# Changes to an antibody Fv designed against an HPr family phosphocarrier protein

Target, an HPr family phosphocarrier protein: MGILNSKTNSNSDPEDPNSNKVVREFVVGNKLGLHARPAAMFVRIANRYNSEIWVEKDGEEINGKSIMGLMLLAAGCGSRLKVTAIGPDARDAVGDLQELISRKFDEE

Starting VH and VL, each numbered sequentially: VH: DVQLQESGPSLVKPSQTLSLTCSVTGDSIISRSWSWIRKFPGNRLEYMGFVSKFGRTNYNPSLKSRISITRDTSKNQYYLDLNSVTTEDTATYYCANKLGEYWGQGTLVTVSA VL: DIVLTQSPATLSVTPGNSVSLSCRASQSVLSYLHWYQQKSHESPRLLIKYASELVSGIPSRFSGSGSGTDFTLSINSVETEDFGMYFCQQSLDDPYTFGGGTKLEIK

Modelled complex:
């Protein structure tokens, strides 16, 4: 009796469509950066999903479902963010967050 | 100015627990994530793990059953405990912040009968 | 684990000449690839973070390039103080891993 792929749940390959873990890099593109309004938009999307969402800037990681955590990153325009989603809906979560960030949080 | 200093035994017997301390000055230990890294004879580096600034730990799976990284914010120190050591654990041990900007000087630990 | 393969293992160079050191990852690490220098009896020193960002205080003769799986550290006009070991390290996924190193030595 073989143990199914439970140890591969930490797979971070961004090209694997069935991965339980998705890692993606985003660059903050809006002029004012990740202030209260973009942070709230990010959290609203992240909270639609069951997956854990973690956001890293400059080596320090915060909970992507925490508005205060996101604001503490102090991520200005041009900031590099590593977003890690862990769970069965991780790919959908990252996809929606990618769309939000690509729209520059609907700001200049 | 952030400075890190490793301290602990230089000789440990097989099957014992290797315990090291990293003393941090110039910054609060809760301001950053902190790592342990070791260098084996022959120039092979291994990232052992880290403790986040919020206290979450991340361990190299090859060490997960043996490794513990903890911290004491009142002393501004963090620690490595590595259980059940063998001669293969002989290495120079470094403490560093997670991003690798600051490193201790390293401490050679020999595991020998 | 993500394996980082550095080449060449040893690189002999006359001071004043330029060199490039290679790091190849077994799978994409995006831009989460960092370069360290380690001289004899010293701790590692971070040179380049995130593939191409020069760390404050590091001489501008050092530069990094690449993304995904293929990365290069370049040293323009090598100085005698540059001889030593160079390691790449990835921080995309657990466990973080180092390359086997390239020894830069005087020709």
């Amino acid at each position: 009796m073989g143990i199914l792929n439970s140890k591969t749940n930490s797979n971070s390959d961004p090209e694997d469509p069935n991965s339980n873990k998705v890692v993606r890099e985003f660059v903050v593109g809006n002029k004012l950066g990740l202030h209260a309004r973009p942070a709230a938009m990010f959290v609203r999307i992240a909270n639609r999903y069951n997956s854990e969402i973690w956001v890293e800037k400059d080596g320090e990681e915060i909970n992507g479902k925490s508005i205060m955590g996101l604001m503490l990153l102090a991520a200005g325009c041009g900031s590099r963010l590593k977003v890690t989603a862990i769970g069965p809906d991780a790919r959908d979560a990252v996809g929606d967050l990618q769309e939000l960030i690509s729209r520059k949080f609907d700001e200049e | 100015d952030v400075q890190l200093q490793e301290s602990g035994p230089s000789l440990v017997k097989p099957s014992q627990t290797l315990s090291l301390t990293c003393s941090v000055t110039g910054d609060s230990i809760i301001s950053r994530s902190w790592s342990w890294i070791r260098k084996f004879p022959g120039n092979r580096l291994e990232y052992m793990g880290f403790v986040s600034k919020f206290g979450r730990t991340n361990y190299n799976p090859s060490l997960k059953s043996r490794i513990s990284i903890t911290r004491d914010t009142s002393k501004n120190q963090y620690y490595l405990d590595l259980n059940s050591v063998t001669t293969e654990d002989t290495a120079t041990y470094y403490c560093a912040n997670k991003l690798g900007e600051y490193w201790g000087q390293g401490t050679l630990v020999t595991v020998s009968a | 684990d993500i394996v980082l393969t550095q080449s060449p293992a040893t690189l002999s160079v006359t001071p004043g000449n330029s060199v490039s050191l290679s790091c190849r990852a077994s799978q994409s690490v995006l831009s989460y690839l960092h370069w360290y220098q380690q001289k004899s009896h010293e701790s590692p020193r971070l040179l380049i973070k995130y593939a191409s960002e020069l760390v404050s205080g590091i001489p501008s003769r050092f530069s990094g390039s690449g993304s995904g799986t293929d990365f290069t550290l370049s040293i323009n006009s090598v100085e005698t103080e540059d001889f030593g070991m160079y390691f790449c390290q990835q921080s995309l996924d657990d466990p973080y891993t180092f390359g086997g190193g390239t020894k830069l030595e005087i020709k």

All structures and effects on binding here are computed estimates, presumably reasonable but never measured.

## Variant 1: VH K98→R

VH K98, in CDR-H3, formed a salt bridge with target E56 and lay against target G59, hydrogen-bonding to its backbone. Arginine was predicted to be damaging, so the starting design remained the running best.

It bridged target E56 and E61 but left G59 and approached the positive target K82. The binder shifted and shed packing elsewhere, and these costs probably outweighed the added salt bridge.

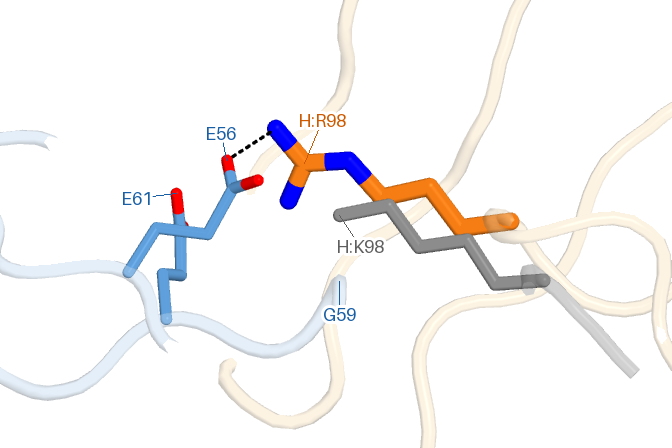
VH K98→R, with the old side chain gray, the new one orange, and target E56, G59 and E61 blue. These views use one predicted model apiece and draw its polar contacts as dashes; the text counts only contacts that most of the models share.

## Variant 2: VH S33→Q

In CDR-H1, VH S33 hydrogen-bonded to target E60 through both backbone and side chain. Predicted binding was reduced with glutamine, and the change was dropped.

Glutamine bonded to the target G59 backbone instead, while VH K53 slipped off target E60. The longer side chain may not have fitted so close to that glutamate.

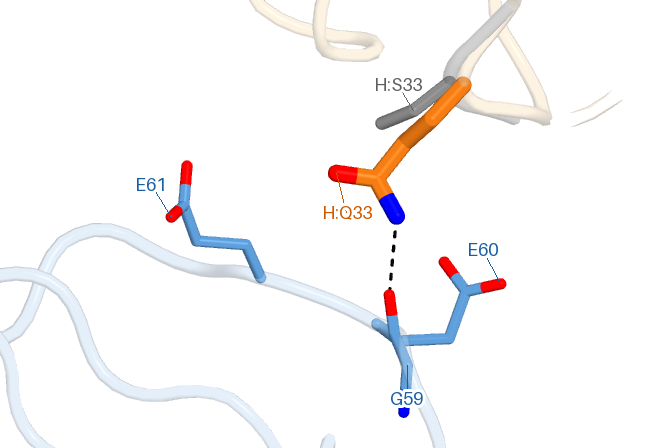
VH S33→Q near target G59, E60 and E61, with the old binder laid onto the new pose.

## Variant 3: VL L92→F

VL L92, in CDR-L3, rested on target V23, and its backbone hydrogen-bonded to target K82. Phenylalanine was expected to enhance affinity, and this variant became the running best.

Both contacts survived, and the ring also lay against target K82. Broader nonpolar contact apparently compensated for a shift that separated VL Y50 and E53 from target R80.

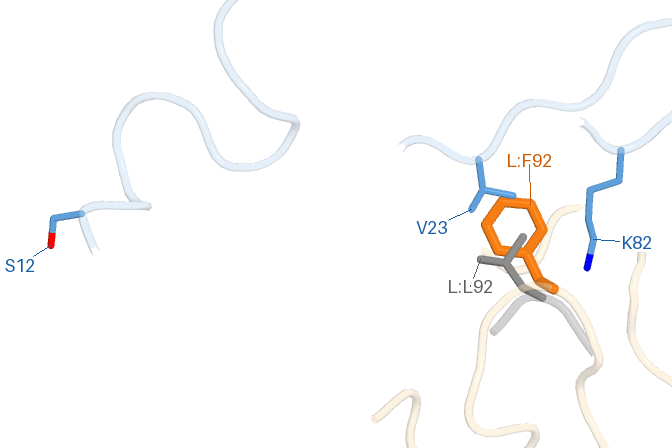
VL L92→F beside target S12, V23 and K82.

## Variant 4: VL D93→E

VL D93, also in CDR-L3, made a salt bridge with target K21. Lengthening it to glutamate reduced predicted binding, so aspartate stayed.

In the altered pose, glutamate touched target S12 and the bridge was gone. The charge was the same, but the extra methylene probably misplaced it.

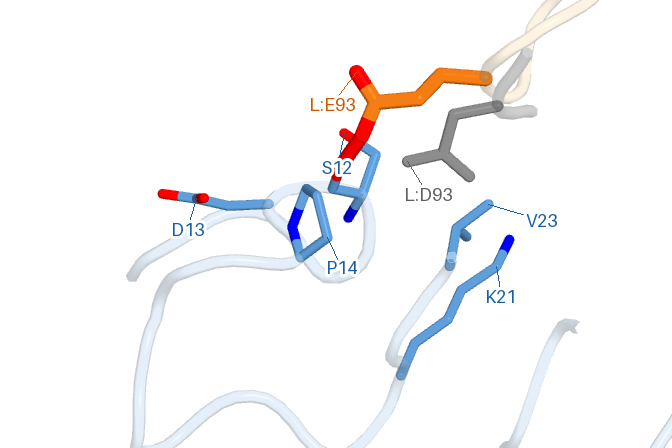
VL D93→E among target S12, D13, P14, K21 and V23.

## Variant 5: VL Y32→G

VL Y32, in CDR-L1, lay against target E25 and K82 and hydrogen-bonded to the former. Glycine was predicted to be severely damaging and was rejected.

It only grazed target E25. The binder resettled, with VL S31 bonding to target E25 and VL E53 to target R80, but these gains seemingly could not replace the surface covered by the ring.

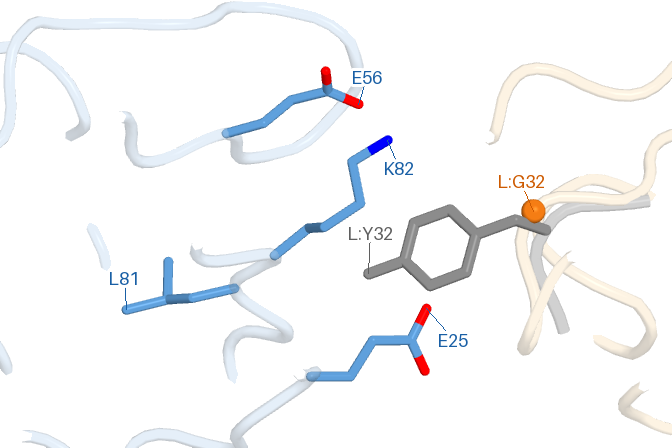
VL Y32→G with target E25, E56, L81 and K82.

## Variant 6: VH K98→R

With VL F92 in place, VH K98 still contacted target E56 and G59. The change to arginine was expected to reduce affinity, and the running best kept its lysine.

Arginine again paired with target E56 and E61 as the pose moved. No close approach to target K82 appeared, which suggested that losing target G59 was a cost in itself.

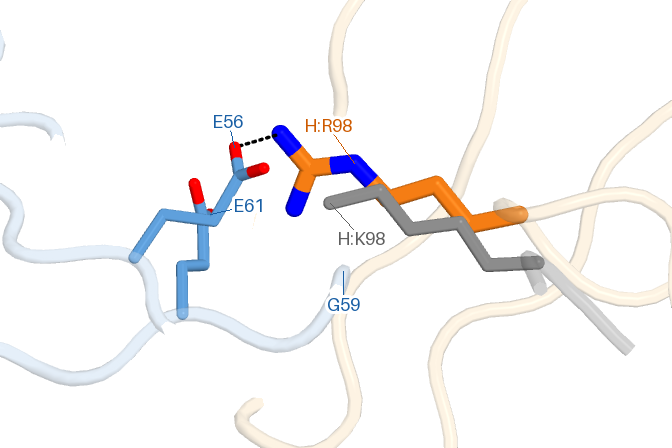
VH K98→R near target E56, G59 and E61.

## Variant 7: VL F92→Y

VL F92 covered target V23 and K82, with a backbone hydrogen bond to the latter. Adding a hydroxyl was predicted to be damaging, so phenylalanine was retained.

Tyrosine kept the hydrogen bond and the contact with target V23 but no longer packed against K82. Accommodating the polar tip may have displaced the ring and moved the binder.

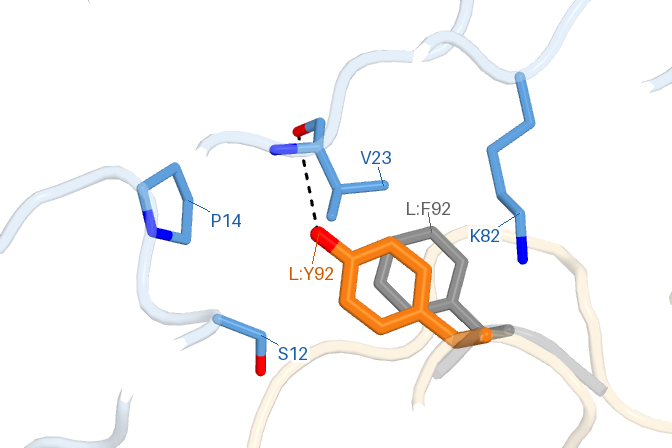
VL F92→Y beside target S12, P14, V23 and K82.

## Variant 8: VL L30→S

VL L30, in CDR-L1, leaned on target E25. With serine, predicted binding was improved, giving a new running best.

Serine still touched target E25. As the binder moved, VL S31 gained hydrogen bonds to target E25 and R80, and VL Y32 reached target R80, although VL Y32 and Y50 lost hydrogen bonds. A smaller residue probably let the loop settle more favorably.

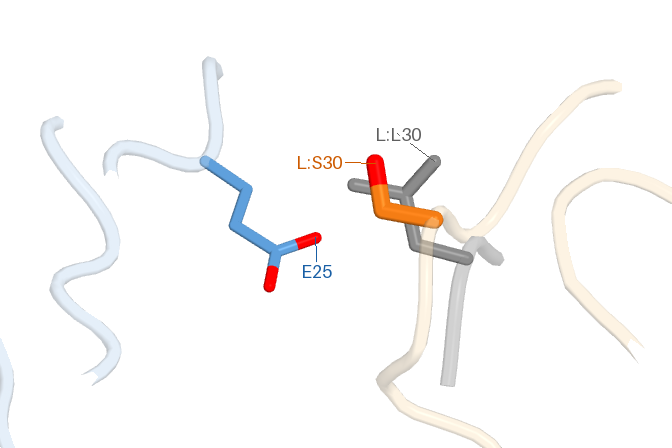
VL L30→S next to target E25.

## Variant 9: VH K98→R

In the design carrying VL S30 and F92, VH K98 retained its salt bridge to target E56 and its hold on G59. Predicted binding fell sharply with arginine, and the variant was set aside.

Arginine bridged target E56 and E61, lost G59 and sat near K82. Lost contact and repulsion were plausible causes, though the contacts did not explain the larger penalty.

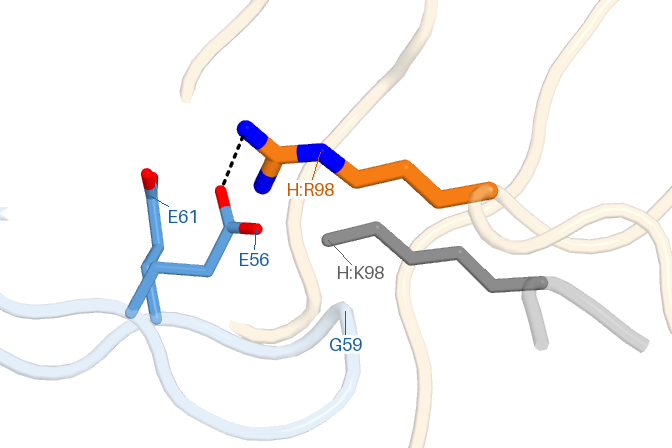
VH K98→R alongside target E56, G59 and E61.

## Variant 10: VH S33→G, VH K98→R and VL S91→D

VH S33 hydrogen-bonded to target E60, VH K98 engaged target E56 and G59, and the backbone of VL S91, in CDR-L3, bonded to target K82. Together, the changes were predicted to be advantageous, and all three entered the running best.

VH G33 kept the backbone bond to target E60, and VH K53 added its own. VH R98 bridged target E56 and this time stayed against G59, which VH L99 released. VL D91 preserved its backbone bond.

VH R98 lay near target K82 and VL D91 near target E56, both like-charge pairs. The new aspartate may have balanced the arginine's charge while glycine made room, but no single change could be credited.

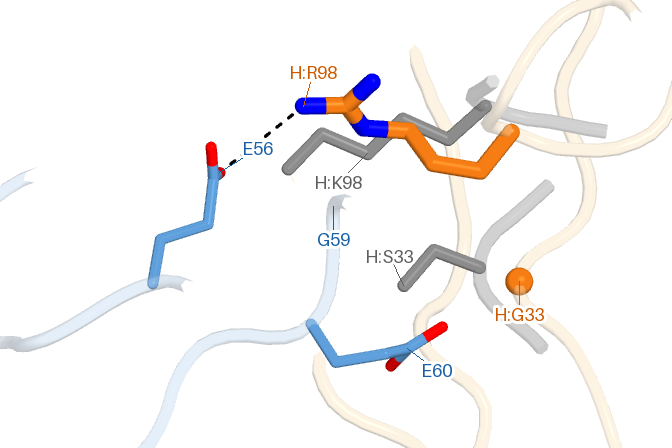
VH K98→R and VH S33→G with target E56, G59 and E60.

## Variant 11: VL F92→W

VL F92 now touched target V23, R24 and K82. Tryptophan was expected to reduce affinity and was not adopted.

The larger ring kept these contacts and reached target E25. However, VL S30 lost its packing there, VL S31 its backbone bond, and VL D93 its packing against target S12, suggesting that the indole crowded its neighbors.

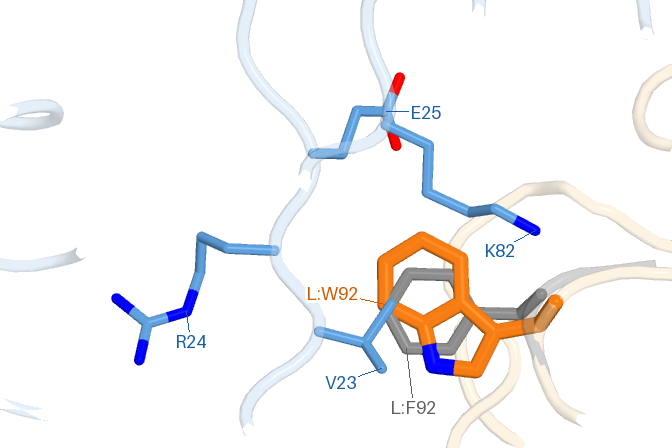
VL F92→W against target V23, R24, E25 and K82.

## Variant 12: VH F50→L, VL Y32→F and VL F92→L

VH F50, in CDR-H2, only brushed target G59. VL Y32 contacted target E25, R80 and K82, hydrogen-bonding to the K82 backbone, while VL F92 covered target V23, R24 and K82. The combination reduced predicted binding, leaving the running best as it was.

VH L50 made no lasting contact, VL F32 kept the packing without the hydrogen bond, and VL L92 packed only against target V23. The shifted binder also lost the VH K53 backbone bond to target E60. Any of these losses could have contributed.

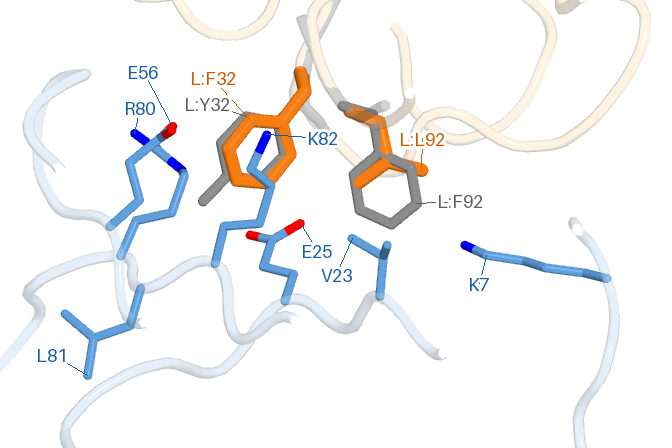
VL Y32→F and VL F92→L among target residues including V23, E25, R80 and K82.

## Variant 13: VL Q27→Y

VL Q27, in CDR-L1, skimmed target S12, D13 and P14. Tyrosine was predicted to be tolerated, without clear gain, so glutamine stayed.

The ring settled against target D13 and P14. Packing on this loop apparently added little.

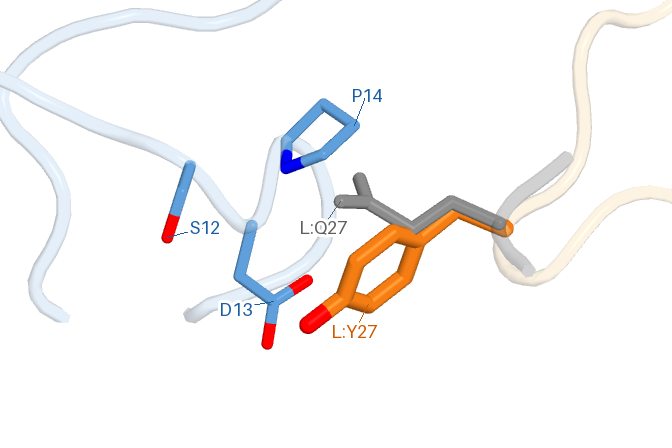
VL Q27→Y by target S12, D13 and P14.

## Variant 14: VL Q27→R

The same glutamine, with its faint contacts to target S12, D13 and P14, was changed to arginine. Predicted binding was essentially unchanged, and the running best stood.

Arginine found no stable partner, and VL D93 stopped packing against target S12. VL position 27 was probably too peripheral to matter much.

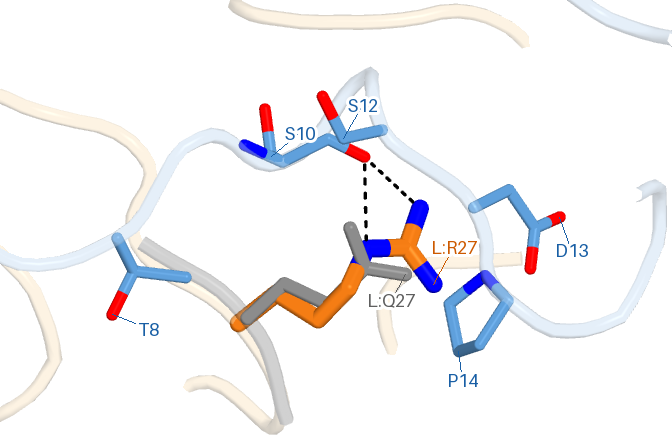
VL Q27→R near target T8, S10, S12, D13 and P14.

## Variant 15: VH S52→K, VL P95→T and VL Y96→D

VH S52, in CDR-H2, scarcely reached target E60. In CDR-L3, VL P95 had no persistent target contact, and VL Y96 grazed target E56 and K82. This set was expected to reduce affinity greatly and was discarded.

VH K52 bridged target E56 and E61 but approached K82, and neither new VL residue engaged the target. The binder moved, detaching VH G33 and K53 from target E60. That loss or a reshaped CDR-L3 may have been responsible; the changes were not tried separately.

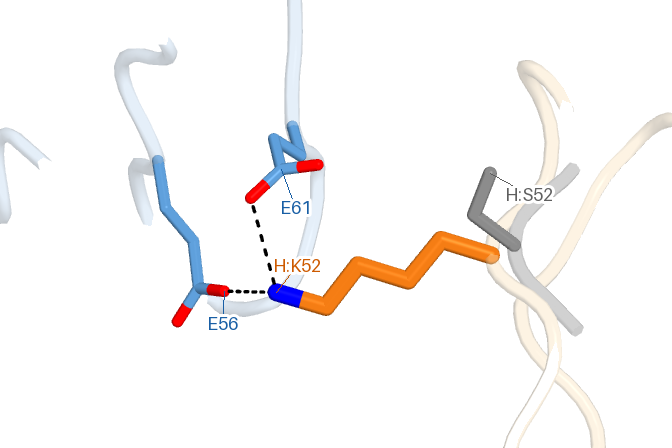
VH S52→K near target E56 and E61, with the old binder laid onto the new pose.

## Variant 16: VL S30→K

VL S30 sat against target E25. Lysine was predicted to be strongly damaging, so serine remained.

Lysine touched target E25 without forming a salt bridge. The VL S31 backbone bond to target E25 and the VL Y32 bond to the target K82 backbone both disappeared. As with leucine, a larger residue here probably disturbed the loop's fit.

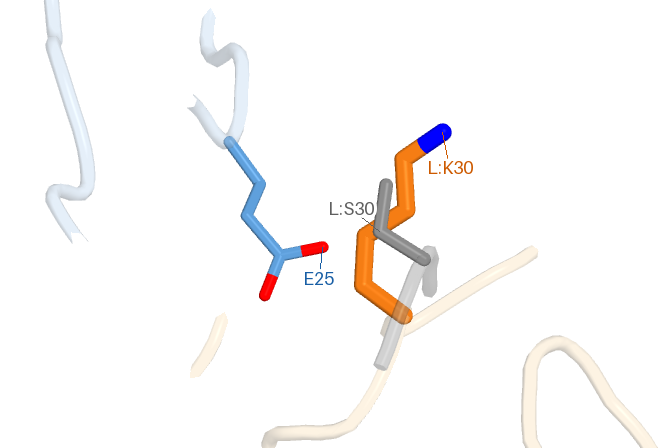
VL S30→K next to target E25.

## The resulting design

Variant 10 was the best overall, carrying VH S33→G and K98→R with VL L30→S, S91→D and L92→F. Its predicted binding was greatly improved over the start, and its interface was modelled with confidence.

Its sequences: VH: DVQLQESGPSLVKPSQTLSLTCSVTGDSIISRGWSWIRKFPGNRLEYMGFVSKFGRTNYNPSLKSRISITRDTSKNQYYLDLNSVTTEDTATYYCANRLGEYWGQGTLVTVSA VL: DIVLTQSPATLSVTPGNSVSLSCRASQSVSSYLHWYQQKSHESPRLLIKYASELVSGIPSRFSGSGSGTDFTLSINSVETEDFGMYFCQQDFDDPYTFGGGTKLEIK

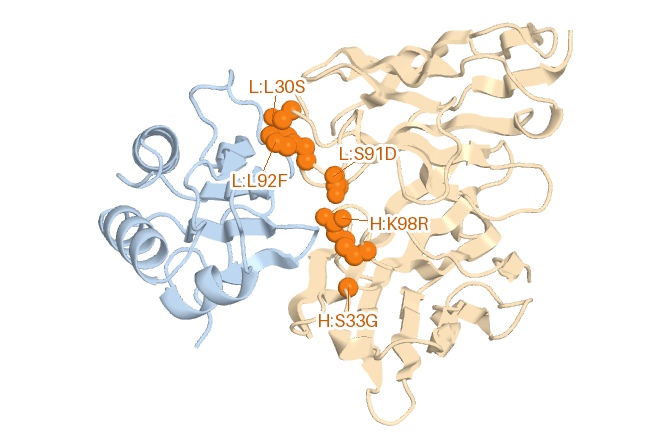
The final complex, with the target pale blue, the binder pale orange and side chains that differ from the start as orange spheres.

## What the predictions favored

On the target strands bearing V23, R24, E25, R80 and K82, the predictions favored closely fitted aromatic rings: tyrosine at VL 32 and phenylalanine at VL 92. Serine suited VL 30, apparently freeing its neighbors to hydrogen-bond, and the short aspartate at VL 93 suited target K21. VL 27 was permissive.

Around the acidic target stretch from E56 to E61, the best design used backbone bonds from VH G33 and K53 to target E60, and salt bridges from VH R98 to target E56 and VH R56 to target E61. VH F54, R56 and L99 added packing on target I62, W54 and D58, respectively. Arginine at VH 98 was favored only alongside VH G33 and VL D91, never alone.

The predictions argued against removing the VL 32 ring, enlarging VL F92, or placing longer side chains at VH 33, VL 30 or VL 93. Extra salt bridges did not improve predicted binding when they came at the expense of close contact with target G59 or E60.